The target is a bacterial chemotaxis phosphatase CheX-like domain-containing protein.

Target sequence: MSTSAITFEEIMFTIMSATQDTFKSYLGMEIFAGKVEKKIEPVDSDVVGIIGVAGERVGYIIFATAKETALLVSKELLMMDDPDEESVRDAIGELTNNIAGVFKTKYHEYYGSVALGLPLVVSGKIRPLSEPPETPVDKPSMNVQCKGVTIPFRSMDGRAEFRVMVYM

Starting minibinder sequence: MKKKLKKKKTITINFPPDDKDDNVLAKIPPNGASKSIRLIFKDKDGKELEGEVIFGLENGVLIILADEGKIDEKVEKLEIIIDEYEN

Folding the sequences together gives this model.
């Protein structure tokens, strides 16, 4: 018998905290969350990291950013001046995994265990599904059973901009 | 430290796609490996062009859908390059 389910606001704050802690710990970067978007809106992304989350709830953590921020974060994470594209993809995967790991640790402190999938990185001009596509009955849709949020982030100097999306 | 590449696979989608699947360009099932996926649109001569897709997840399956109006009319094909890594 579970004692209580995590609330939407608790998921939101947990992922905000996990993202901020990850950037500070791994990149030495202070980042700030902007206004939370209760609908998932289209995001102009060049690189997306995705990791599944399974526990009391099933969902995904998605890190989405443009090429410029992807390159900046990769330079800092890898301590390289000019990472190649493969290295950037690797860094985004690692960053996404780190955010999810910190989220899992914070989640466990208060709510219970979650299991994490393996990172999936997609590059190209892409956007995460922000609303179901117009769907006749037999068309595919996102397999998410919970509400989603998009949290925009910026670094103090404005050089890094990205979004973290959580469906749980 | 870079992950070690285990397997590389290329899927080619010719344009215009078969409309039997509506806007779905590809479905990439989970297989217990971390993956890096690149989406490259090309014209008849192999020149890279701009194009944007939508992605969704259904039971761990990555579903790539055409983003109508966001794919250059000159696009002949989409190459989906999948790198799978050792865990």
């Amino acid at each position: 018998m579970s004692t209580s389910a995590i609330t939407f606001e608790e998921i939101m704050f947990t992922i905000m905290s996990a993202t901020q802690d990850t950037f500070k710990s791994y990149l030495g970067m202070e980042i700030f969350a902007g206004k939370v978007e209760k609908k998932i809106e289209p995001v102009d992304s060049d690189v997306v990291g995705i990791i599944g989350v399974a526990g009391e709830r099933v969902g995904y953590i998605i890190f989405a950013t443009a090429k410029e921020t992807a390159l900046l974060v990769s330079k800092e994470l890898l301590m390289m001046d000019d990472p190649d594209e493969e290295s950037v993809r690797d860094a985004i995967g690692e960053l996404t995994n780190n955010i999810a790991g910190v989220f899992k640790t914070k989640y466990h402190e208060y709510y219970g265990s979650v299991a994490l999938g393996l990172p999936l990185v997609v590059s190209g001009k892409i956007r995460p599904l922000s609303e179901p596509p117009e769907t006749p009955v037999d068309k595919p849709s996102m397999n998410v059973q919970c509400k989603g949020v998009t949290i925009p982030f910026r670094s103090m100097d404005g050089r890094a901009e990205f979004r973290v999306m959580v469906y749980m | 430290m870079k992950k070690k590449l285990k397997k590389k696979k290329t899927i080619t989608i010719n344009f215009p796609p078969d409309d039997k699947d509506d806007n779905v360009l590809a479905k990439i099932p989970p297989n217990g490996a971390s993956k890096s996926i690149r989406l490259i649109f090309k014209d008849k001569d192999g020149k890279e062009l701009e194009g944007e897709v939508i992605f969704g997840l259904e039971n761990g399956v990555l579903i790539i859908l055409a983003d109508e109006g966001k794919i250059d009319e000159k696009v002949e094909k989409l190459e989906i390059i999948i790198d799978e890594y050792e865990n």

All structures here were computed rather than measured, so every effect on binding is a prediction.

## Variant 1: E58M

Binder E58, on strand 4, lightly brushed target P140, S141 and N143. Replacing it with methionine was predicted to diminish binding. M58 only grazed target P133 and S141, and binder K35 lost its packing on target L120. The edit probably gave up a polar group without finding a hydrophobic pocket in return.

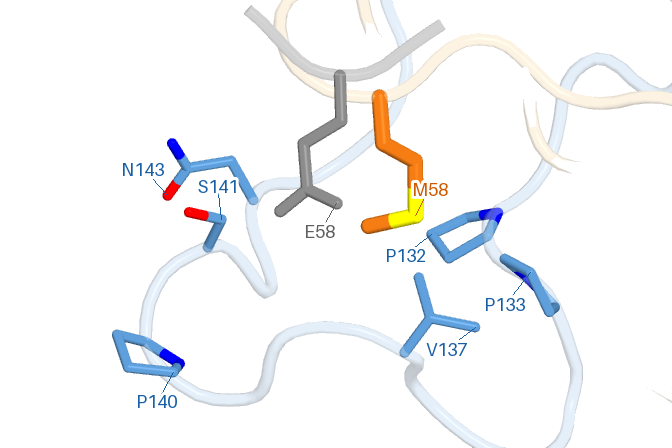
E58M near target P133, P140, S141 and N143, with the old side chain gray, the new one orange and target residues blue. Here and below, any dashes link polar atoms that lie close in one sampled model; the text counts only contacts that most of the models share.

## Variant 2: G32A, L57V, I63R

Binder G32 grazed target L118 from a loop, L57 on strand 4 rested against target Y60, and I63 on strand 5 had no lasting partner. This variant underperformed badly in silico. The new residues had much the same contacts, but binder I54 and F55 stopped packing on target R127. Strand 4 may have been seated less well, though no single edit can be blamed.

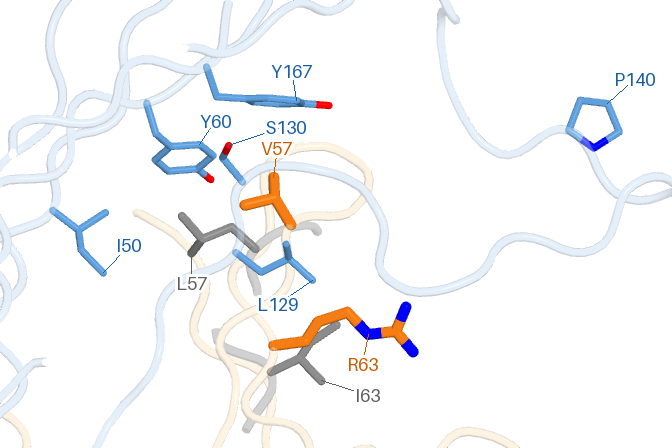
L57V and I63R, with target I50, Y60, L129 and P140.

## Variant 3: I37L

Binder I37, on strand 3, lay against target L120 and V122 and formed backbone hydrogen bonds with V121 and S123. Leucine here was predicted to destabilize the complex. The backbone pairing held, but both L37 and binder L39 lost their packing on target V122. Isoleucine's β-branched shape, well suited to strands, seems to fit this hydrophobic patch better.

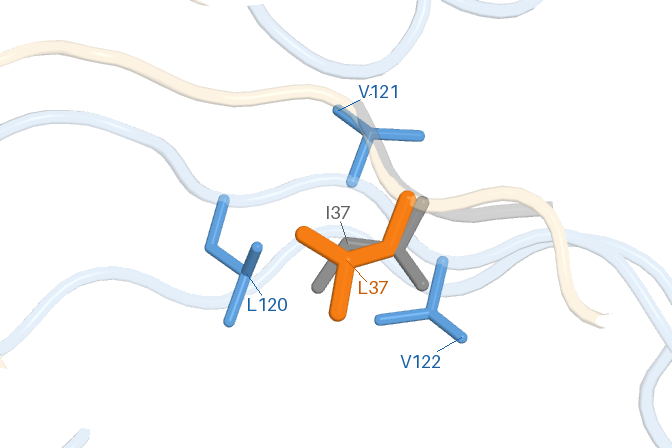
I37L beside target L120, V121 and V122.

## Variant 4: P30I, A33S, I54L

In a binder loop, P30 had no lasting target contact and A33 grazed target L118. On strand 4, I54 leaned on target R127 and L129. The variant outperformed the baseline in silico, and all three edits were carried forward. I30 now packed on target L120, which binder K35 and L62 ceased to do, while S33 and L54 kept their predecessors' contacts. The new hydrophobic contact from I30 is a plausible reason, but the edits were never separated.

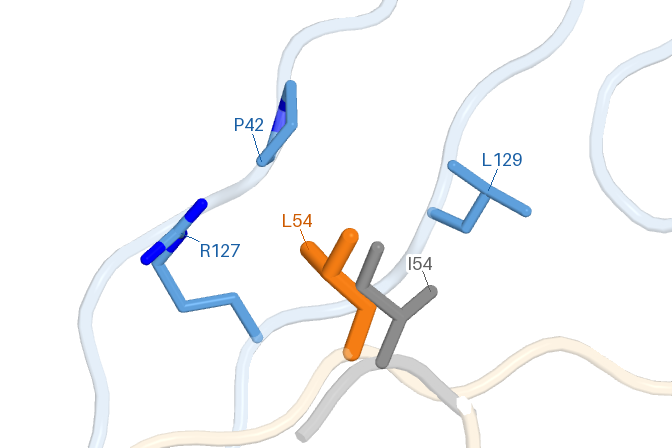
I54L with target P42, R127 and L129.

## Variant 5: R38I, F55Q, K70H

Binder R38, on strand 3, lay against target R89 despite their shared charge. F55, on strand 4, nestled among target I50, I126, R127 and P128, and loop residue K70 had no regular partner. Together the edits were predicted to diminish binding. I38 kept the R89 contact without the repulsion, and H70 grazed R127. Q55 retained its backbone pairing but stopped packing on I50 and R127. Putting a polar amide in this largely hydrophobic site probably outweighed any charge relief.

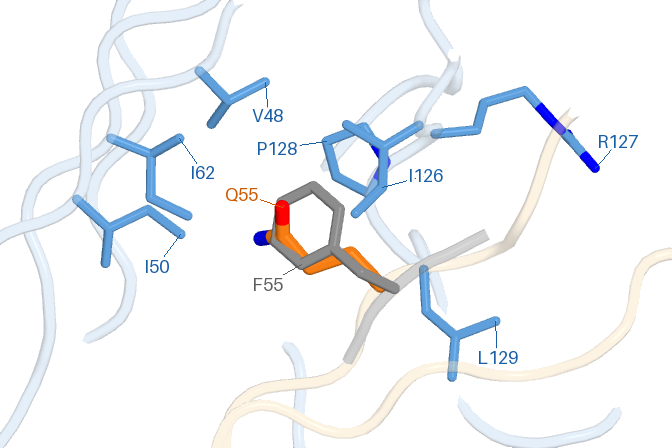
F55Q among target V48, I50, I62, I126, R127 and P128.

## Variant 6: K3A, L39D, F55L

Binder K3 brushed target D90, L39 on strand 3 covered target V122 and I126, and F55 filled the site between target I50 and P128. The variant was predicted to destabilize the complex severely. A3 lost its contact, and D39 kept only the backbone bond to target S123. L55 packed on V122 and I126 but no longer on I50, R127 or P128. A carboxylate facing hydrophobic residues and the loss of the ring could both have been costly.

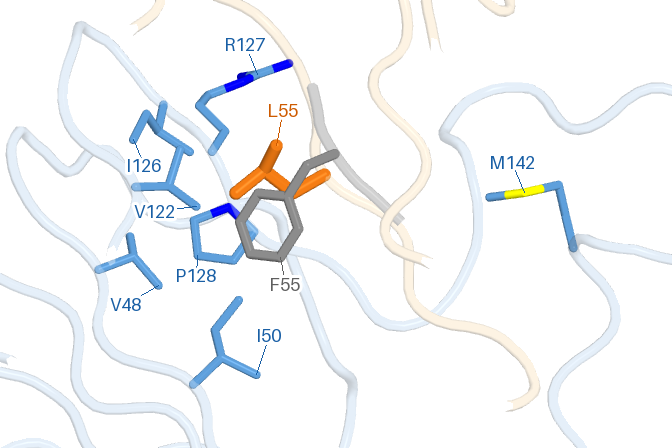
F55L with target I50, V122, I126, R127 and P128.

## Variant 7: K35L, S36E, L57M

On binder strand 3, K35 made backbone bonds with target P119 and V121, and S36 hydrogen-bonded to target R89. Binder L57 touched target I50 and Y60. In silico, the combination underperformed the baseline. L35 added packing on L120, and E36 formed a salt bridge with R89 but sat close to the acidic D90. M57 lost I50. That loss and the repulsion may have outweighed the new contacts.

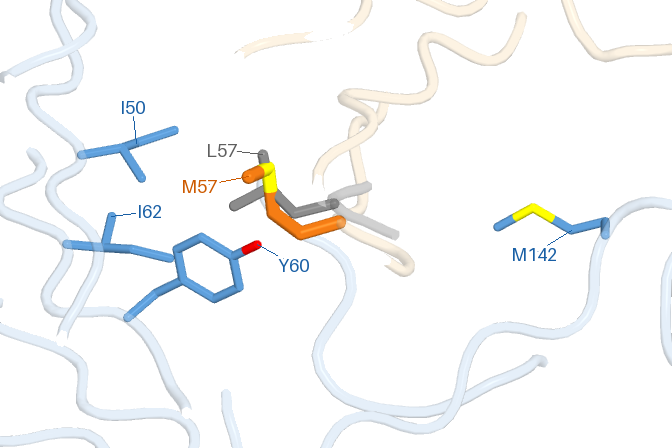
L57M near target I50, Y60, I62 and M142.

## Variant 8: F55Y, G60F, Y85R

Besides its side-chain packing, binder F55 made backbone bonds with target R127 and L129. Binder G60, in a loop, grazed target Y60, and Y85 on strand 6 grazed target E86 and D90. A steep drop in binding was predicted, even though R85 bridged to D90 and binder K6 to E86. Y55 packed as before but lost the backbone bond to R127, and F60 found no stable partner. The added hydroxyl may have disturbed strand pairing, or the loop may have needed glycine's flexibility.

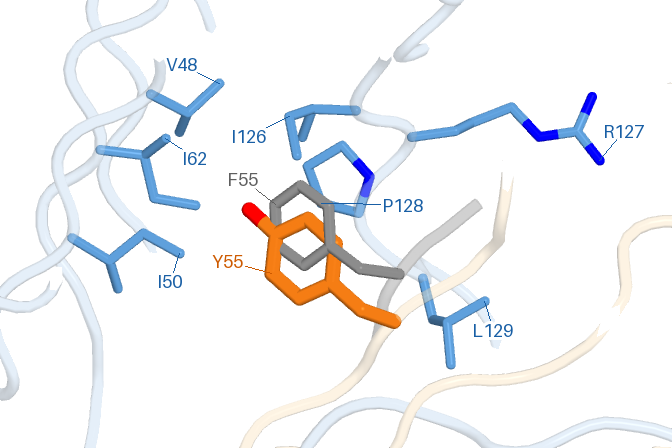
F55Y among target I50, I126, R127, P128 and L129.

## Variant 9: G60Y

This edit changed only binder G60, the loop residue in slight contact with target Y60. It was predicted to destabilize the complex. The new tyrosine merely brushed target M142. Binder V61 gained packing on target L120, but I30 lost it, and L39 came off target I126. As with phenylalanine, the ring found little to hold and may have distorted the loop.

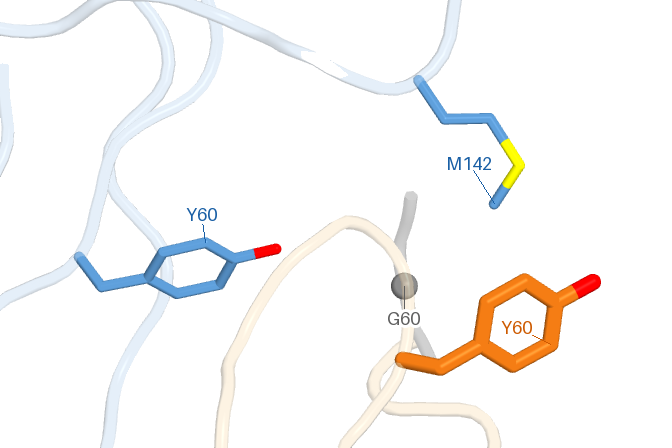
Binder edit G60Y with target Y60 and M142.

## Variant 10: S36V, V53F, L62S

Binder S36 hydrogen-bonded to target R89. V53, on strand 4, paired with the backbone of target K125 and R127 and rested on I126, while L62 on strand 5 grazed target L120 and V122. The variant underperformed by a wide margin in silico. The binder shifted on the target, and its D67 lost a salt bridge to target R127. V36 packed on R89 and V121, F53 lost the K125 backbone bond, and S62 lost contact. The bulky ring may have disrupted the strand pairing, though the shift makes blame hard to assign.

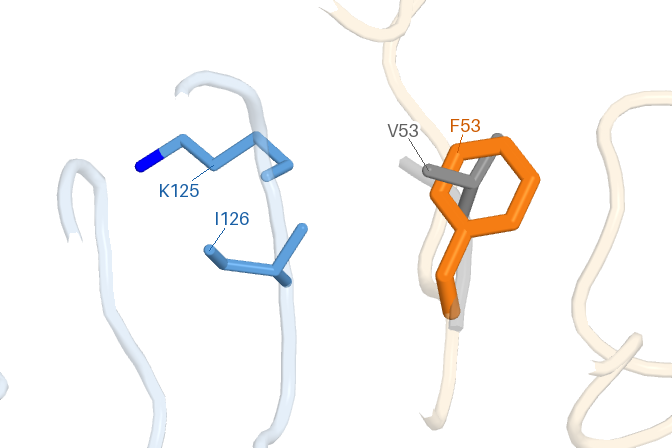
V53F beside target K125 and I126.

## Variant 11: L57Q, L62F, N87D

Binder L57 sat on target I50 and Y60, L62 brushed target L120 and V122, and the terminal N87 brushed target L118. These edits were predicted to diminish binding. F62 packed against I50, L120 and V122, and D87 changed little, but Q57 only skimmed Y60 and M142. The extra packing at 62 apparently did not make up for a polar residue at 57.

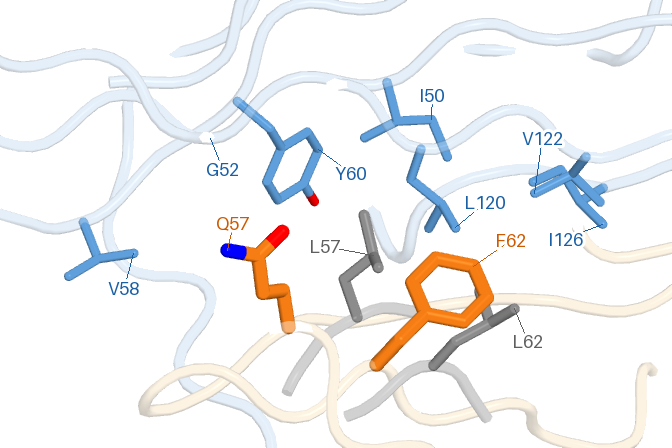
L57Q and L62F with target I50, Y60, L120 and V122.

## Variant 12: K3E, I64K, D67L

Binder K3 grazed target D90, I64 on strand 5 had no lasting contact, and loop residue D67 formed a salt bridge with target R127. The predicted result was a strongly destabilized complex. K64 bridged to target E134, but E3 and L67 had no stable partners, the binder shifted, and its F55 stopped packing on R127. D67 may help position that arginine, and lysine at 64 may also have unsettled the binder's fold.

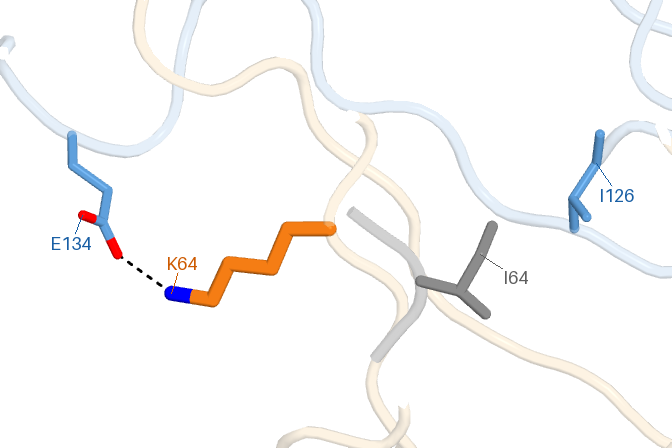
I64K with target I126 and E134.

## Variant 13: L54F

Binder L54 lay across target R127 and L129. Phenylalanine performed about the same in silico, so leucine stayed. F54 kept both contacts, while binder L39 slipped off target I126. Isoleucine, leucine and phenylalanine all touched the same residues, suggesting that this position tolerates varied hydrophobic shapes.

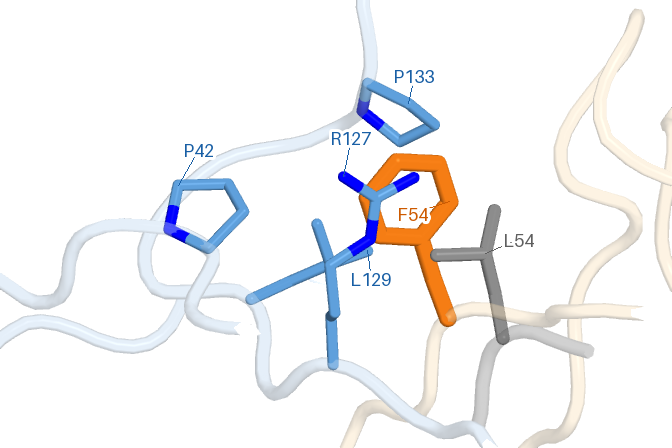
L54F with target P42, R127, L129 and P133.

## Variant 14: E52G

Binder E52, in the loop before strand 4, packed on target K125 and formed a salt bridge with R127, but also sat near the acidic D44. Glycine was predicted to boost binding, and this variant became the baseline. G52 only grazed K125. Elsewhere, binder V24 gained packing on target M142 and I30 on target Y60, while L39 traded target I126 for G124. Removing the side chain probably eased repulsion or crowding and let the binder settle, which was worth more than the salt bridge.

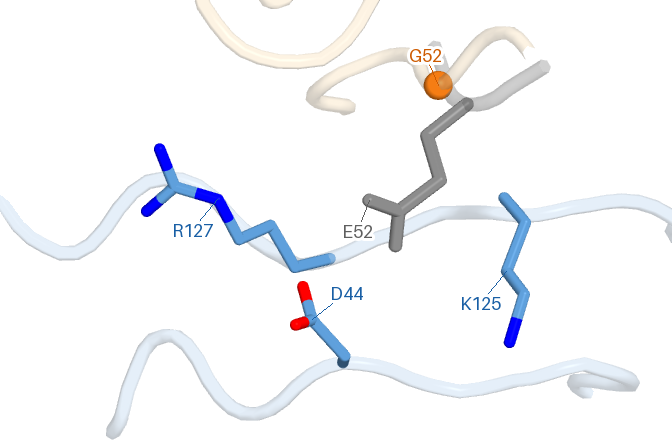
E52G near target D44, K125 and R127.

## Variant 15: S36K, L39I, L57I

Binder S36 hydrogen-bonded to target R89, and L39 rested on target V122 and G124. In the new baseline, binder L57 reached target I50, Y60, I62 and Y167 and made a backbone bond with Q145. The variant was predicted to diminish binding sharply. K36 formed salt bridges with E86 and D90, but I39 lost G124, and I57 kept only I50 and Y60. Binder V24 and E58 also came off target M142 and N143. Leucine's shape at 57 may help hold this side of the interface together.

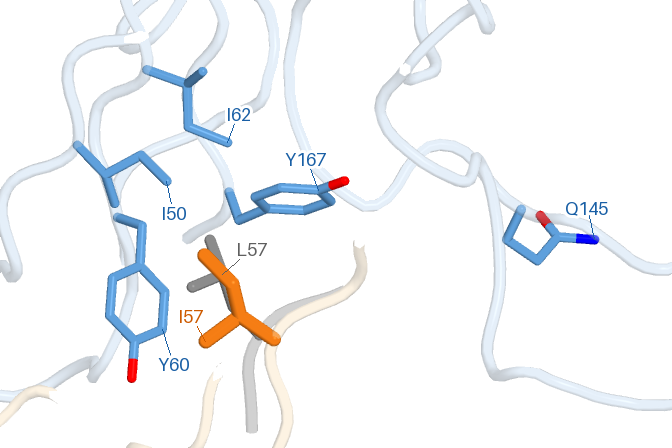
L57I with target I50, Y60, I62, Q145 and Y167.

## Variant 16: S36M

Here the only edit was at binder S36, the hydrogen-bond partner of target R89. Essentially no change in binding was predicted, and the baseline stood. M36 packed on target R89, D90 and V121, apparently an even trade for the hydrogen bond. This suggests that serine's loss alone did not account for the earlier outcomes involving this position.

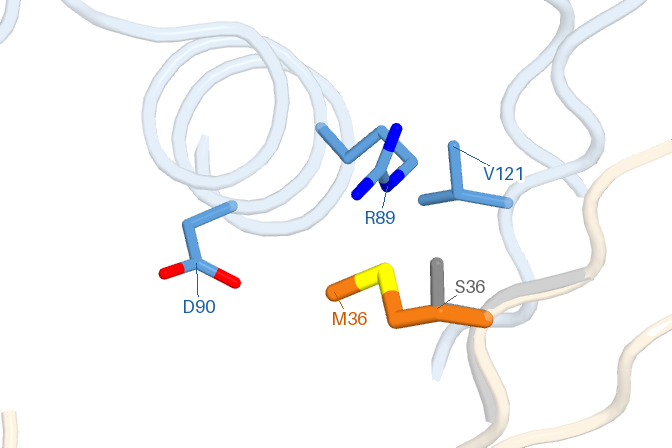
S36M with target R89, D90 and V121.

## Variant 17: G52M, L57W, L62W

Binder G52 grazed target K125, L57 occupied the pocket lined by target I50, Y60, I62 and Y167, and L62 touched target L120. Enlarging all three was predicted to destabilize the complex greatly. M52 pressed on target D44 and K125 through R127, and W62 added I50 and Y60. W57 packed only on Y60 and C146 and lost the Q145 backbone bond. The contacts gained with E52G also vanished, suggesting that the added bulk kept the binder from settling.

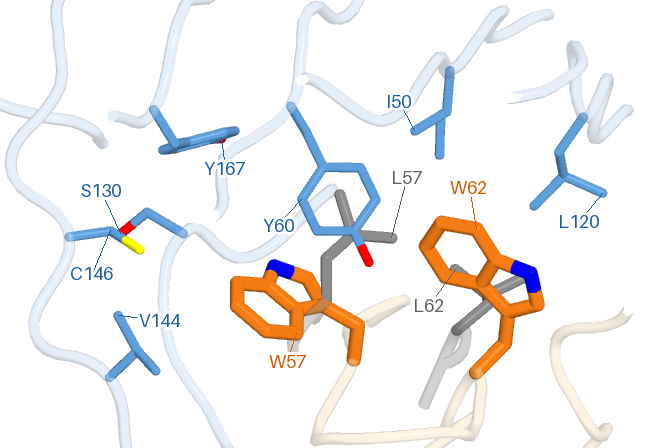
L57W and L62W with target I50, Y60, L120, C146 and Y167.

## Variant 18: S33G, V53M, Y85W

Binder S33 brushed target L118, V53 paired with the target strand and rested on I126, and Y85 brushed target E86. This variant underperformed in silico. The edited positions kept their contacts, so these do not explain the result. Elsewhere, binder F55 gained target V48, but the S36 bond to target R89, L39 packing on G124 and L65 packing on P133 were lost.

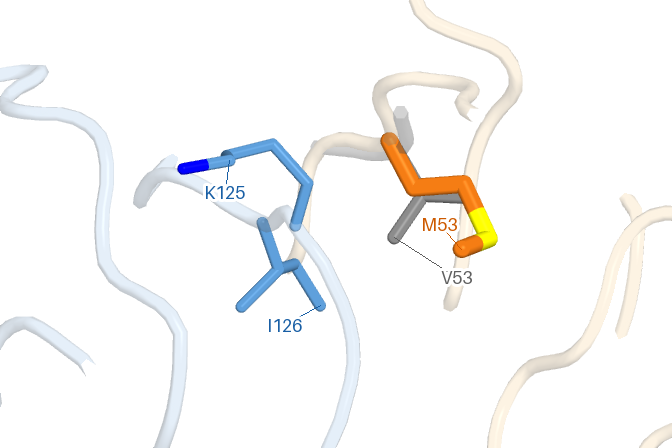
V53M beside target K125 and I126.

## The final design

Variant 14 was the best overall, carrying P30I, A33S, I54L and E52G. It far outperformed the starting design in silico, and its interface was predicted with confidence.

Final sequence: MKKKLKKKKTITINFPPDDKDDNVLAKIPINGSSKSIRLIFKDKDGKELEGGVLFGLENGVLIILADEGKIDEKVEKLEIIIDEYEN

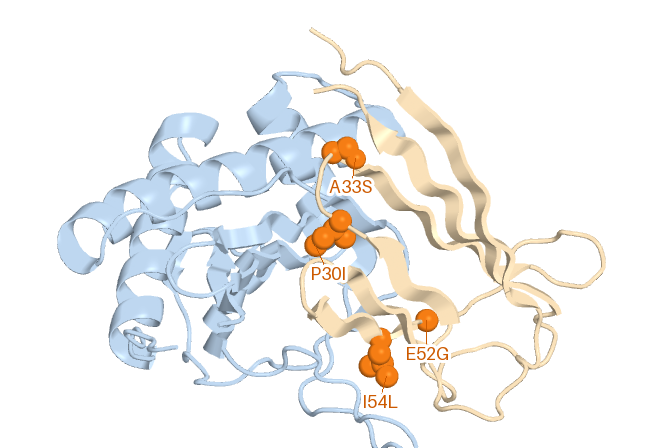
The final complex, with the target pale blue, the binder pale orange and side chains that differ from the start as orange spheres.

## What the target wants

The predictions favor a binder that pairs backbone to backbone with the target's P119–L129 stretch, through positions 35, 37 and 39 on one strand and 53 and 55 on the next. Hydrophobic side chains of the right shape accompany that pairing: isoleucine at 37 over target L120 and V122, leucine at 39, valine at 53, phenylalanine at 55 and leucine at 57 in the pocket by target I50 and Y60. Of these, only 37 was tested alone, but every variant that altered any of them underperformed.

The modelled interface also favors glycine at binder 52 and 60. Isoleucine at 30 against target L120 and aspartate at 67 opposite target R127 look useful, on evidence from combined edits. There is more freedom at 54, which accepted leucine or phenylalanine, and at 36, which accepted serine or methionine.

The predictions argue against polar or charged residues at 39, 55 and 57, aromatic rings at 60, and glutamate at 52 beside target D44. Added bulk and new peripheral salt bridges did not rescue variants that lost the central packing or strand pairing.